The target is a Rap1a immunity protein domain-containing protein from Paracoccus: MPRFSLCLALALALATPATAQVTEEDVCEVAGDLMHIAVTQREGGATQRQAARYIAAGIGEAASNQSGSRADRQHVANLLGGMATTLLRIAYSLDLDPRIDNAQVAARTVYAMCLKGEL

The starting binder is a nanobody of 118 residues, numbered sequentially along the chain: QVQLVETGGGLVQPGGSLKLSCAASGSILFISTMGWYRQAPGKQRELVATMTFSGDTKSEDSVKGRFTISRDNAKNTVYLQMNSLKPEDTAVYYCNAESRVLQREEYWGQGTQVTVSS

Co-folded model of the target and the binder:
């Protein structure tokens, strides 16, 4: 069930002009990028809480740079925050393999799962 | 709003090299694709090279082997190493960044002049 992509795509469609609407693929790219960041933070020694603060700050800055009303930007930021919380839990539960690029592999896996509605 | 700051343009002789830099203000989550376009006088702006956050690249055939795009995600910065420059590379080079996080938005720098001339 594509809970992340369906909910976020609907919220963004309500907040943006039709020609600028994000797709489900765009949402899934965001999920992959968030996972990449989460795993990179973990590999750099950040706790889950430290990584969460880093990501929350980035979401807040991205939302402040967007068009639309303050209420719409806050609503989308809240949805991204929920997605990030889920992805951080997964990222800090992974068995990391020093033989591979964990951040890239996890990001591509999350992207693929998102497209299939499995997140 | 997001601002792109380009540096590194200038005058160079044929066969020379330049390295362009473009830094974006804002969150790493904001910018999914960065790259370079160029516009010669009297011509349309055309793609030179782009790179995604994950490292996937595209480039124009005429610059392959001579130009290399690279990216530092920690600094939100994209680079274009230009080698074996030719007079036909003379153009204004524009940095481009695309966001797909909250809505599809595209940002452009002011441009930096590259002139390849004896």
């Amino acid at each position: 069930m594509p809970r992340f992509s369906l909910c976020l795509a609907l919220a963004l469609a309500l907040a943006t002009p039709a020609t600028a609407q994000v797709t489900e693929e765009d949402v899934c790219e965001v999920a992959g990028d968030l996972m990449h960041i989460a795993v990179t933070q973990r590999e750099g020694g950040a706790t889950q809480r430290q990584a969460a603060r880093y990501i929350a700050a980035g979401i807040g800055e991205a939302a402040s740079n967007q068009s639309g009303s303050r209420a719409d930007r806050q609503h989308v930021a809240n949805l991204l925050g929920g997605m990030a919380t889920t992805l951080l839990r997964i990222a800090y539960s992974l068995d990391l393999d020093p033989r591979i690029d964990n951040a890239q592999v996890a990001a591509r896996t999350v992207y693929a799962m998102c497209l299939k509605g499995e997140l | 709003q997001v601002q792109l700051v380009e540096t590194g343009g200038g005058l160079v002789q044929p066969g020379g090299s330049l390295k362009l830099s473009c830094a974006a203000s804002g969150s790493i989550l904001f910018i999914s694709t960065m790259g370079w376009y160029r516009q010669a006088p009297g011509k349309q702006r055309e793609l030179v090279a782009t790179m995604t956050f994950s490292g996937d690249t595209k480039s124009e055939d005429s610059v392959k082997g001579r130009f290399t795009i690279s990216r530092d995600n920690a600094k939100n910065t994209v680079y274009l190493q230009m080698n074996s420059l030719k007079p036909e590379d003379t153009a204004v080079y524009y940095c481009n960044a695309e966001s797909r996080v909250l809505q599809r938005e595209e940002y452009w720098g002011q441009g930096t002049q590259v002139t390849v001339s004896s």

The site is a mostly helical surface of the target, formed by residues in the stretches 18–37, 54–66 and 76–83, together with Q104 and R108. Every structure and binding outcome here is a prediction, with no measurement behind it. The starting nanobody has no reliable pose on the target, so its residues have no assignable contacts. It serves as the best design so far until a mutant surpasses it.

We begin in the binder's CDR3, with V to L at position 101. Predicted binding is essentially unchanged, and the replacement is not kept. Leucine adds one carbon to an already hydrophobic side chain, and the pose remains uncertain.

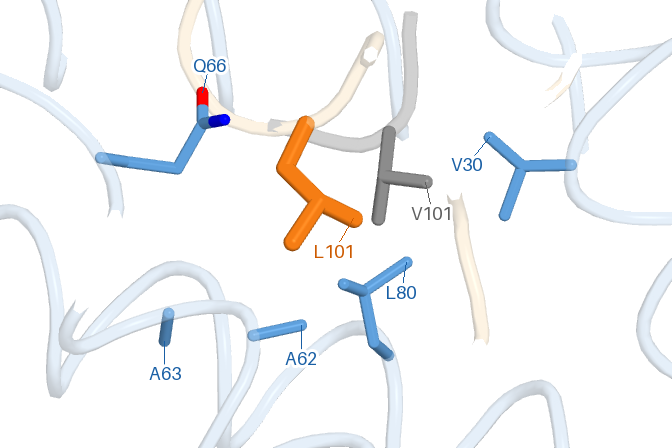
V to L at position 101 near target V30, A62 and L80, with the old side chain gray, the new one orange and the target's residues blue. Each close-up shows one of several predicted models, with close polar atoms joined by dashes; the discussion ignores those that don't recur across predictions.

Now combine V to L at position 101 with R to S at position 100, also in CDR3. This mutant is less likely to bind, by the model. Since L101 alone makes little difference, suspicion falls on the short serine, but there is no dependable pose to show why.

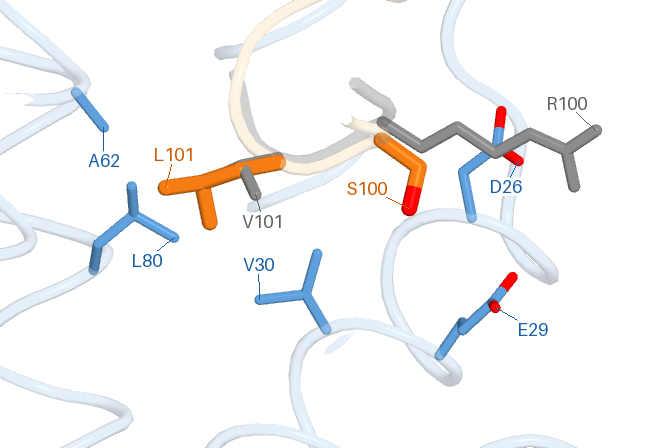
R to S at position 100 and V to L at position 101, with target D26, E29, V30, A62 and L80.

Next comes S to R at position 99, in the same loop, where the serine has no known partner. The replacement is predicted to impair binding. It introduces length and positive charge, though the unresolved pose cannot tell us whether either is responsible.

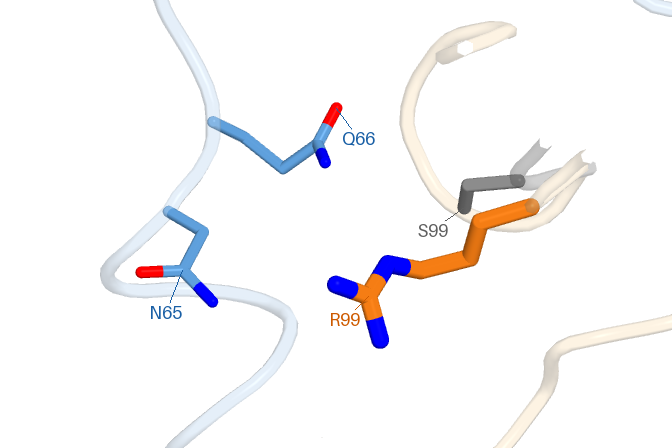
S to R at position 99, with target N65 and Q66.

In CDR1, consider L to I at position 29. The modelled interface deteriorates, and the binder still has no clear placement. Isoleucine has the same atoms as leucine but branches nearer the backbone, so the position may be sensitive to shape.

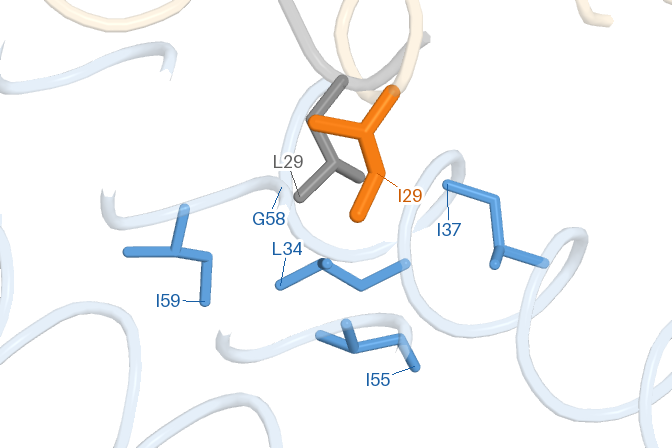
L to I at position 29, with target L34, I37, I55, G58 and I59.

We return to CDR3 for S to M at position 99. This is expected to reduce affinity. Methionine is flexible and uncharged but lacks serine's hydrogen-bonding hydroxyl, and again there are no trustworthy contacts to interpret.

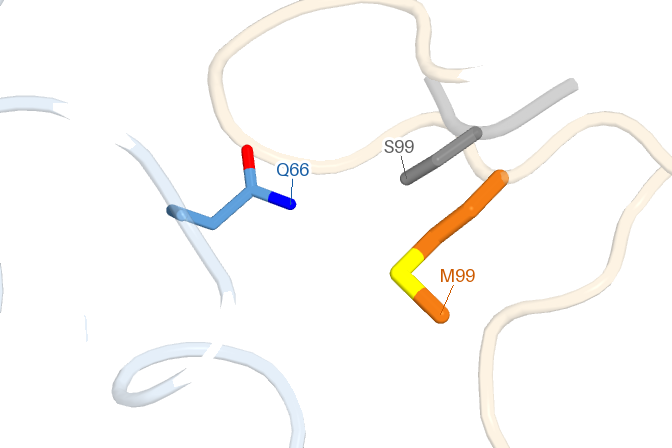
S to M at position 99, with target Q66.

Another mutant at this spot carries S to H at position 99. By the model, it is less likely to bind. Histidine offers polar atoms on a rigid ring, so polarity alone seems insufficient here, although the pose is too uncertain to say more.

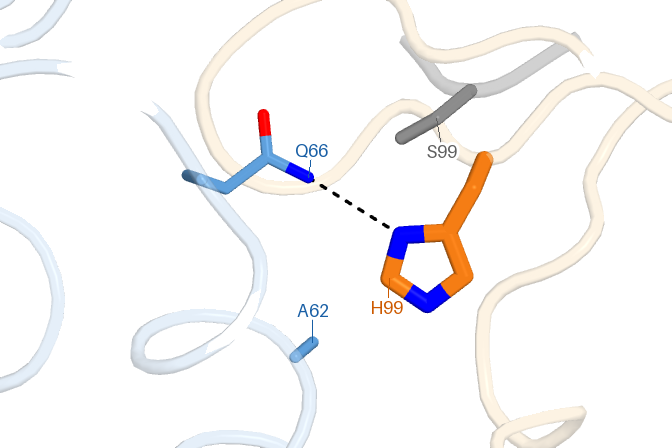
S to H at position 99, with target A62 and Q66.

Take S to T at position 32, in CDR1, another residue without established contacts. Predicted binding weakens. Threonine keeps the hydroxyl and adds a methyl group, and no reliable structure explains the cost.

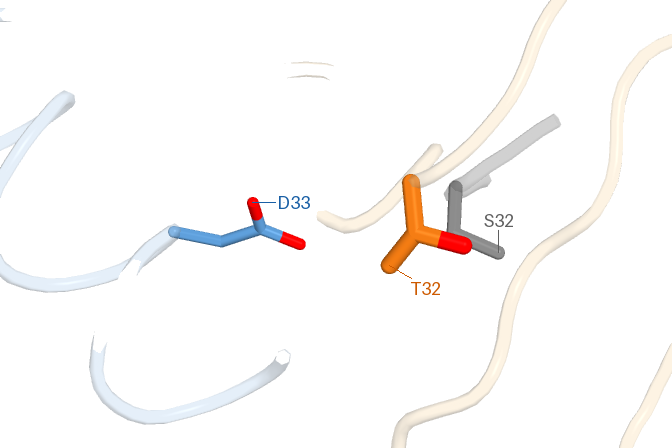
S to T at position 32, with target D33.

The next replacement is S to Q at position 99, in CDR3. It is predicted to improve binding, and this mutant becomes the best design so far. The complex now has a credible pose, in which Q99 lightly touches the target's A62 and N65. A neutral, flexible amide may suit this partly polar spot better than serine, arginine, methionine or histidine. Such slight contact does not fully explain the gain, however.

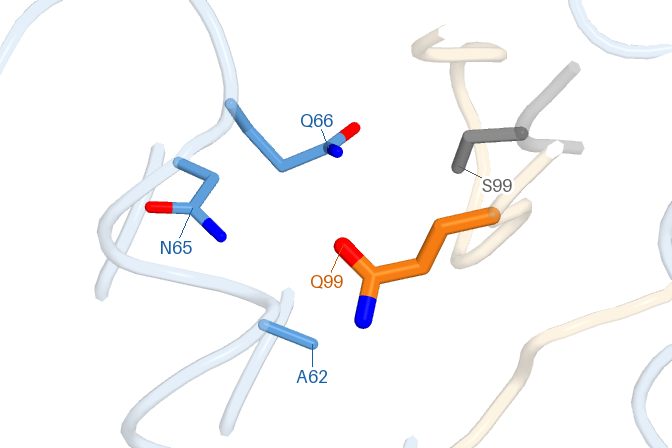
S to Q at position 99, with target A62, N65 and Q66.

On the Q99 background, we pair S to H at position 27 with R to D at position 104. The binder's S27, in CDR1, rests against target E61, while its R104, in CDR3, forms salt bridges with target D26 and E29. The pair is expected to reduce affinity sharply, and the pose becomes unreliable. Placing an aspartate beside two carboxylates would turn attraction into repulsion, a plausible cause, but the histidine's share cannot be separated out.

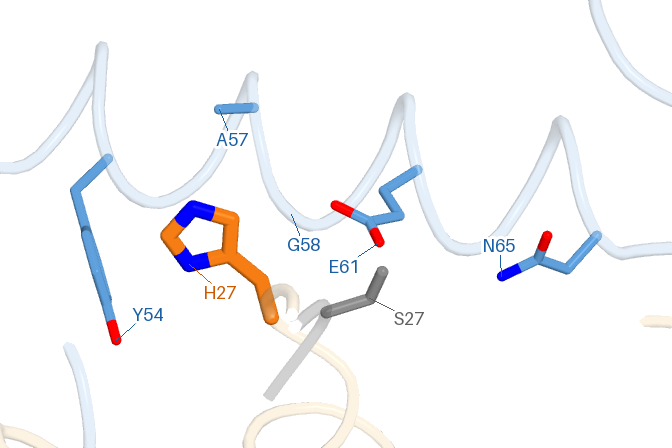
S to H at position 27, with target Y54, G58, E61 and N65.

In CDR2, we try S to E at position 54. The serine's backbone hydrogen-bonds to the target's Q104 and R108. The mutant is less likely to bind, by the model, and has no settled pose. A glutamate might seem a natural partner for R108, but the existing bonds use the main chain, and a larger, charged side chain may prevent that close approach.

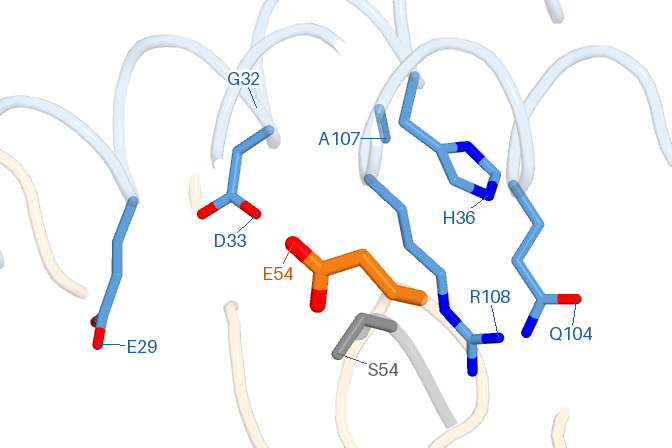
S to E at position 54, with target E29, D33, H36, Q104 and R108.

Now consider L to F at position 102, in CDR3, where leucine packs against target T19, V22 and V76. The modelled interface is about as good as before, so leucine stays. Phenylalanine keeps V76 and trades the other partners for target L12, Q66 and R73, while the binder's Q103 gains contact with target A20. The region apparently accommodates a larger hydrophobic group without rewarding it.

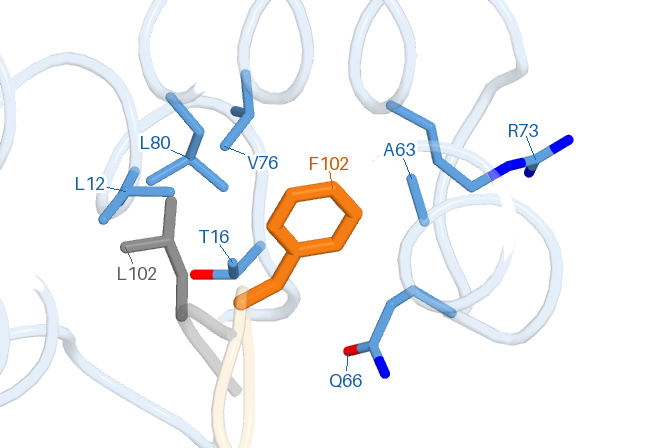
L to F at position 102, with target L12, Q66, R73 and V76.

The same leucine, against the same threonine and valines, is the subject of L to R at position 102. This is predicted to impair binding severely, and the model can no longer place the binder with confidence. Since leucine and phenylalanine are both tolerated, the likely problem is bringing a charge into a largely nonpolar contact.

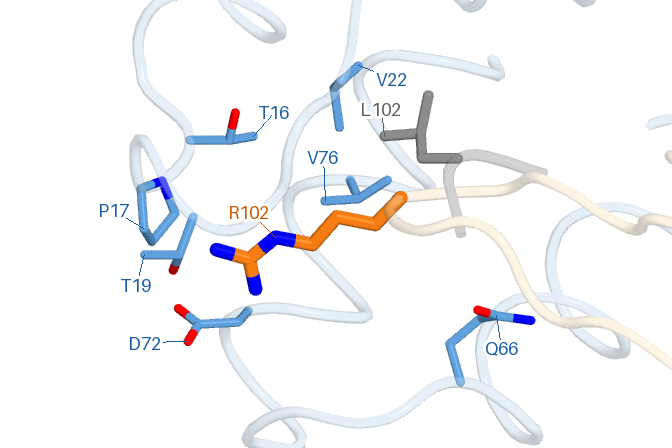
L to R at position 102, with target T19, V22, Q66 and V76.

The next mutant combines F to N at position 30 with D to S at position 56. The binder's F30, in CDR1, lies against target V30, L34, I59 and A62, and its D56, in CDR2, just grazes target R108. The modelled interface deteriorates, leaving no dependable pose. Asparagine would cover a hydrophobic patch poorly, and serine gives up a negative charge near an arginine. Either or both could be responsible.

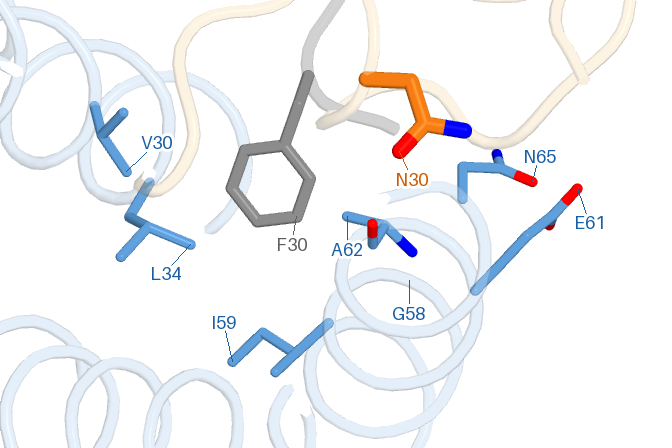
F to N at position 30, with target V30, L34, I59 and A62.

Next is G to R at position 26, in CDR1, where glycine makes only marginal contact with target E61. Expected affinity hardly moves, and glycine is retained. The arginine merely brushes target N65. Elsewhere, binder S27 gains a backbone hydrogen bond to target E61, binder R100 gains packing on target D26, and target H36 exchanges contact with binder F53 for S54. Position 26 probably lies too near the rim to matter much.

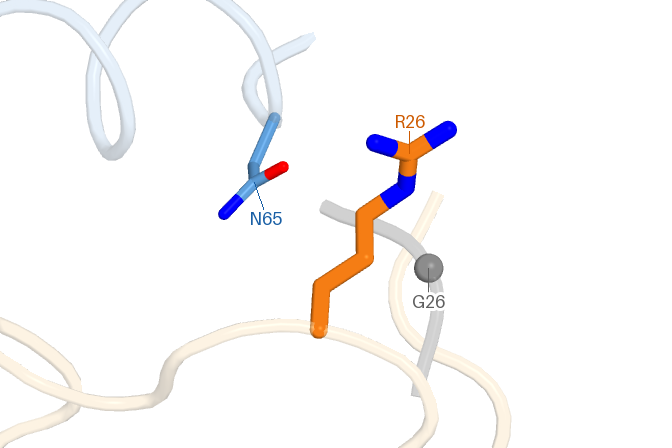
G to R at position 26, with target N65 and the old binder laid onto the new pose.

Back in CDR3, we make R to N at position 100, where arginine forms a salt bridge with target E29. The replacement is expected to enhance affinity, and it joins Q99 in the best design so far. N100 hydrogen-bonds to target E29 and the backbone of D26, and packs against target V30. The binder's L102 also gains contact with target V27, V30 and L80. In exchange, binder F30 loses target A62, and binder Q103 loses hydrogen bonds to target Q66 and S67. A compact amide may let the loop settle closer while still reaching polar partners. The serine tried earlier might be too short for this, though it was tested in a different background.

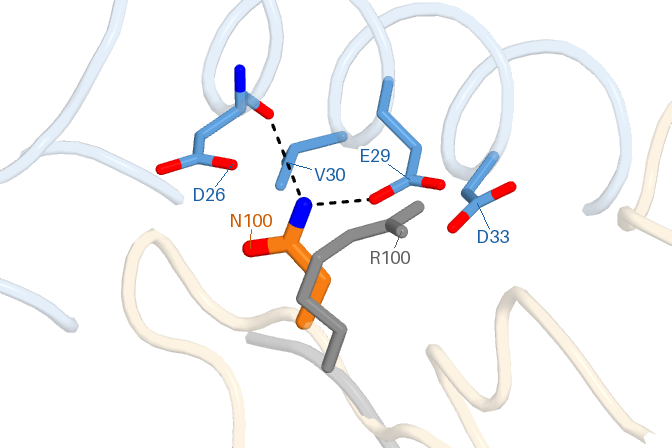
R to N at position 100, with target D26, E29, V30 and D33.

With Q99 and N100 in place, we combine F to L at position 30 and E to L at position 105. The binder's F30 now packs on target L34 and I59, while its E105, in CDR3, only skims target N65, Q66 and S67. The modelled interface improves greatly, and both replacements are kept. L30 sits against target L34 and L80, and L105 packs along target N65 and Q66. Binder L29 gains target I59 and binder Q99 packs on target A62, although binder S32 loses target E29. Leucine may fit the hydrophobic patch more snugly than the ring, and L105 may supply packing that the charged glutamate could not. Neither was tested alone, so the gain belongs to the pair.

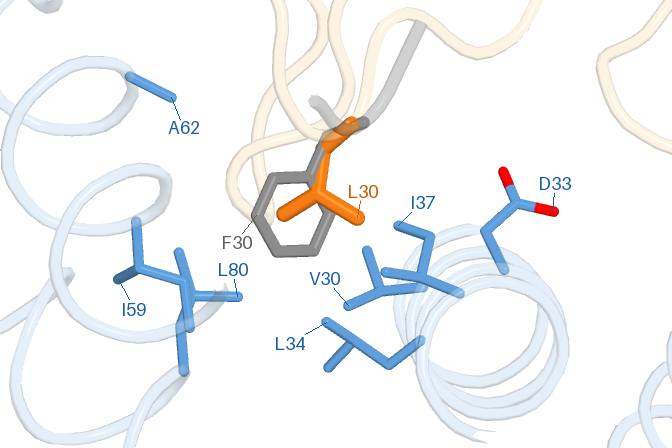
F to L at position 30, with target V30, L34, I37, I59 and L80.

This mutant is the best design overall. It carries L30, Q99, N100 and L105, has a confidently modelled interface, and is predicted to bind far better than the starting nanobody.

Its sequence is: QVQLVETGGGLVQPGGSLKLSCAASGSILLISTMGWYRQAPGKQRELVATMTFSGDTKSEDSVKGRFTISRDNAKNTVYLQMNSLKPEDTAVYYCNAEQNVLQRLEYWGQGTQVTVSS

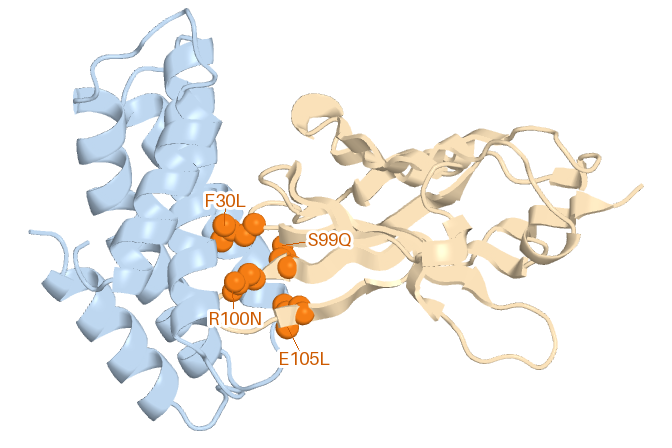
The final complex, with the target pale blue, the binder pale orange and the side chains that differ from the start as orange spheres.

What, then, does this target want? The predictions favor nonpolar side chains over its hydrophobic helical surface. The binder's L29 covers target I37, Y54, I55, G58 and I59, while binder L30, V101 and L102 converge on target L80. Leucine at 102 also reaches target V27, V30 and L79, and binder F53 lies against target D33, H36 and I37.

Around this core, the predictions favor well-placed polar groups. The target's acidic D26 and E29 take salt bridges from binder R104 and hydrogen bonds from the amide of N100. Target N65 hydrogen-bonds with binder Q1, S27, Q99 and Y107, with L105 packed alongside. Target R108 pairs with binder D56 and, like target Q104, bonds to the backbone of the small S54.

By the model, the binder should avoid arginine at 102, glutamate at 54, and arginine, methionine or histidine at 99. Even the conservative I29 and T32 are disfavored in the starting background. The cases against serine at 100, aspartate at 104 and asparagine at 30 are less certain, because each comes from a double mutant. Extra bulk at 26, 101 or 102 brings no predicted benefit on its own.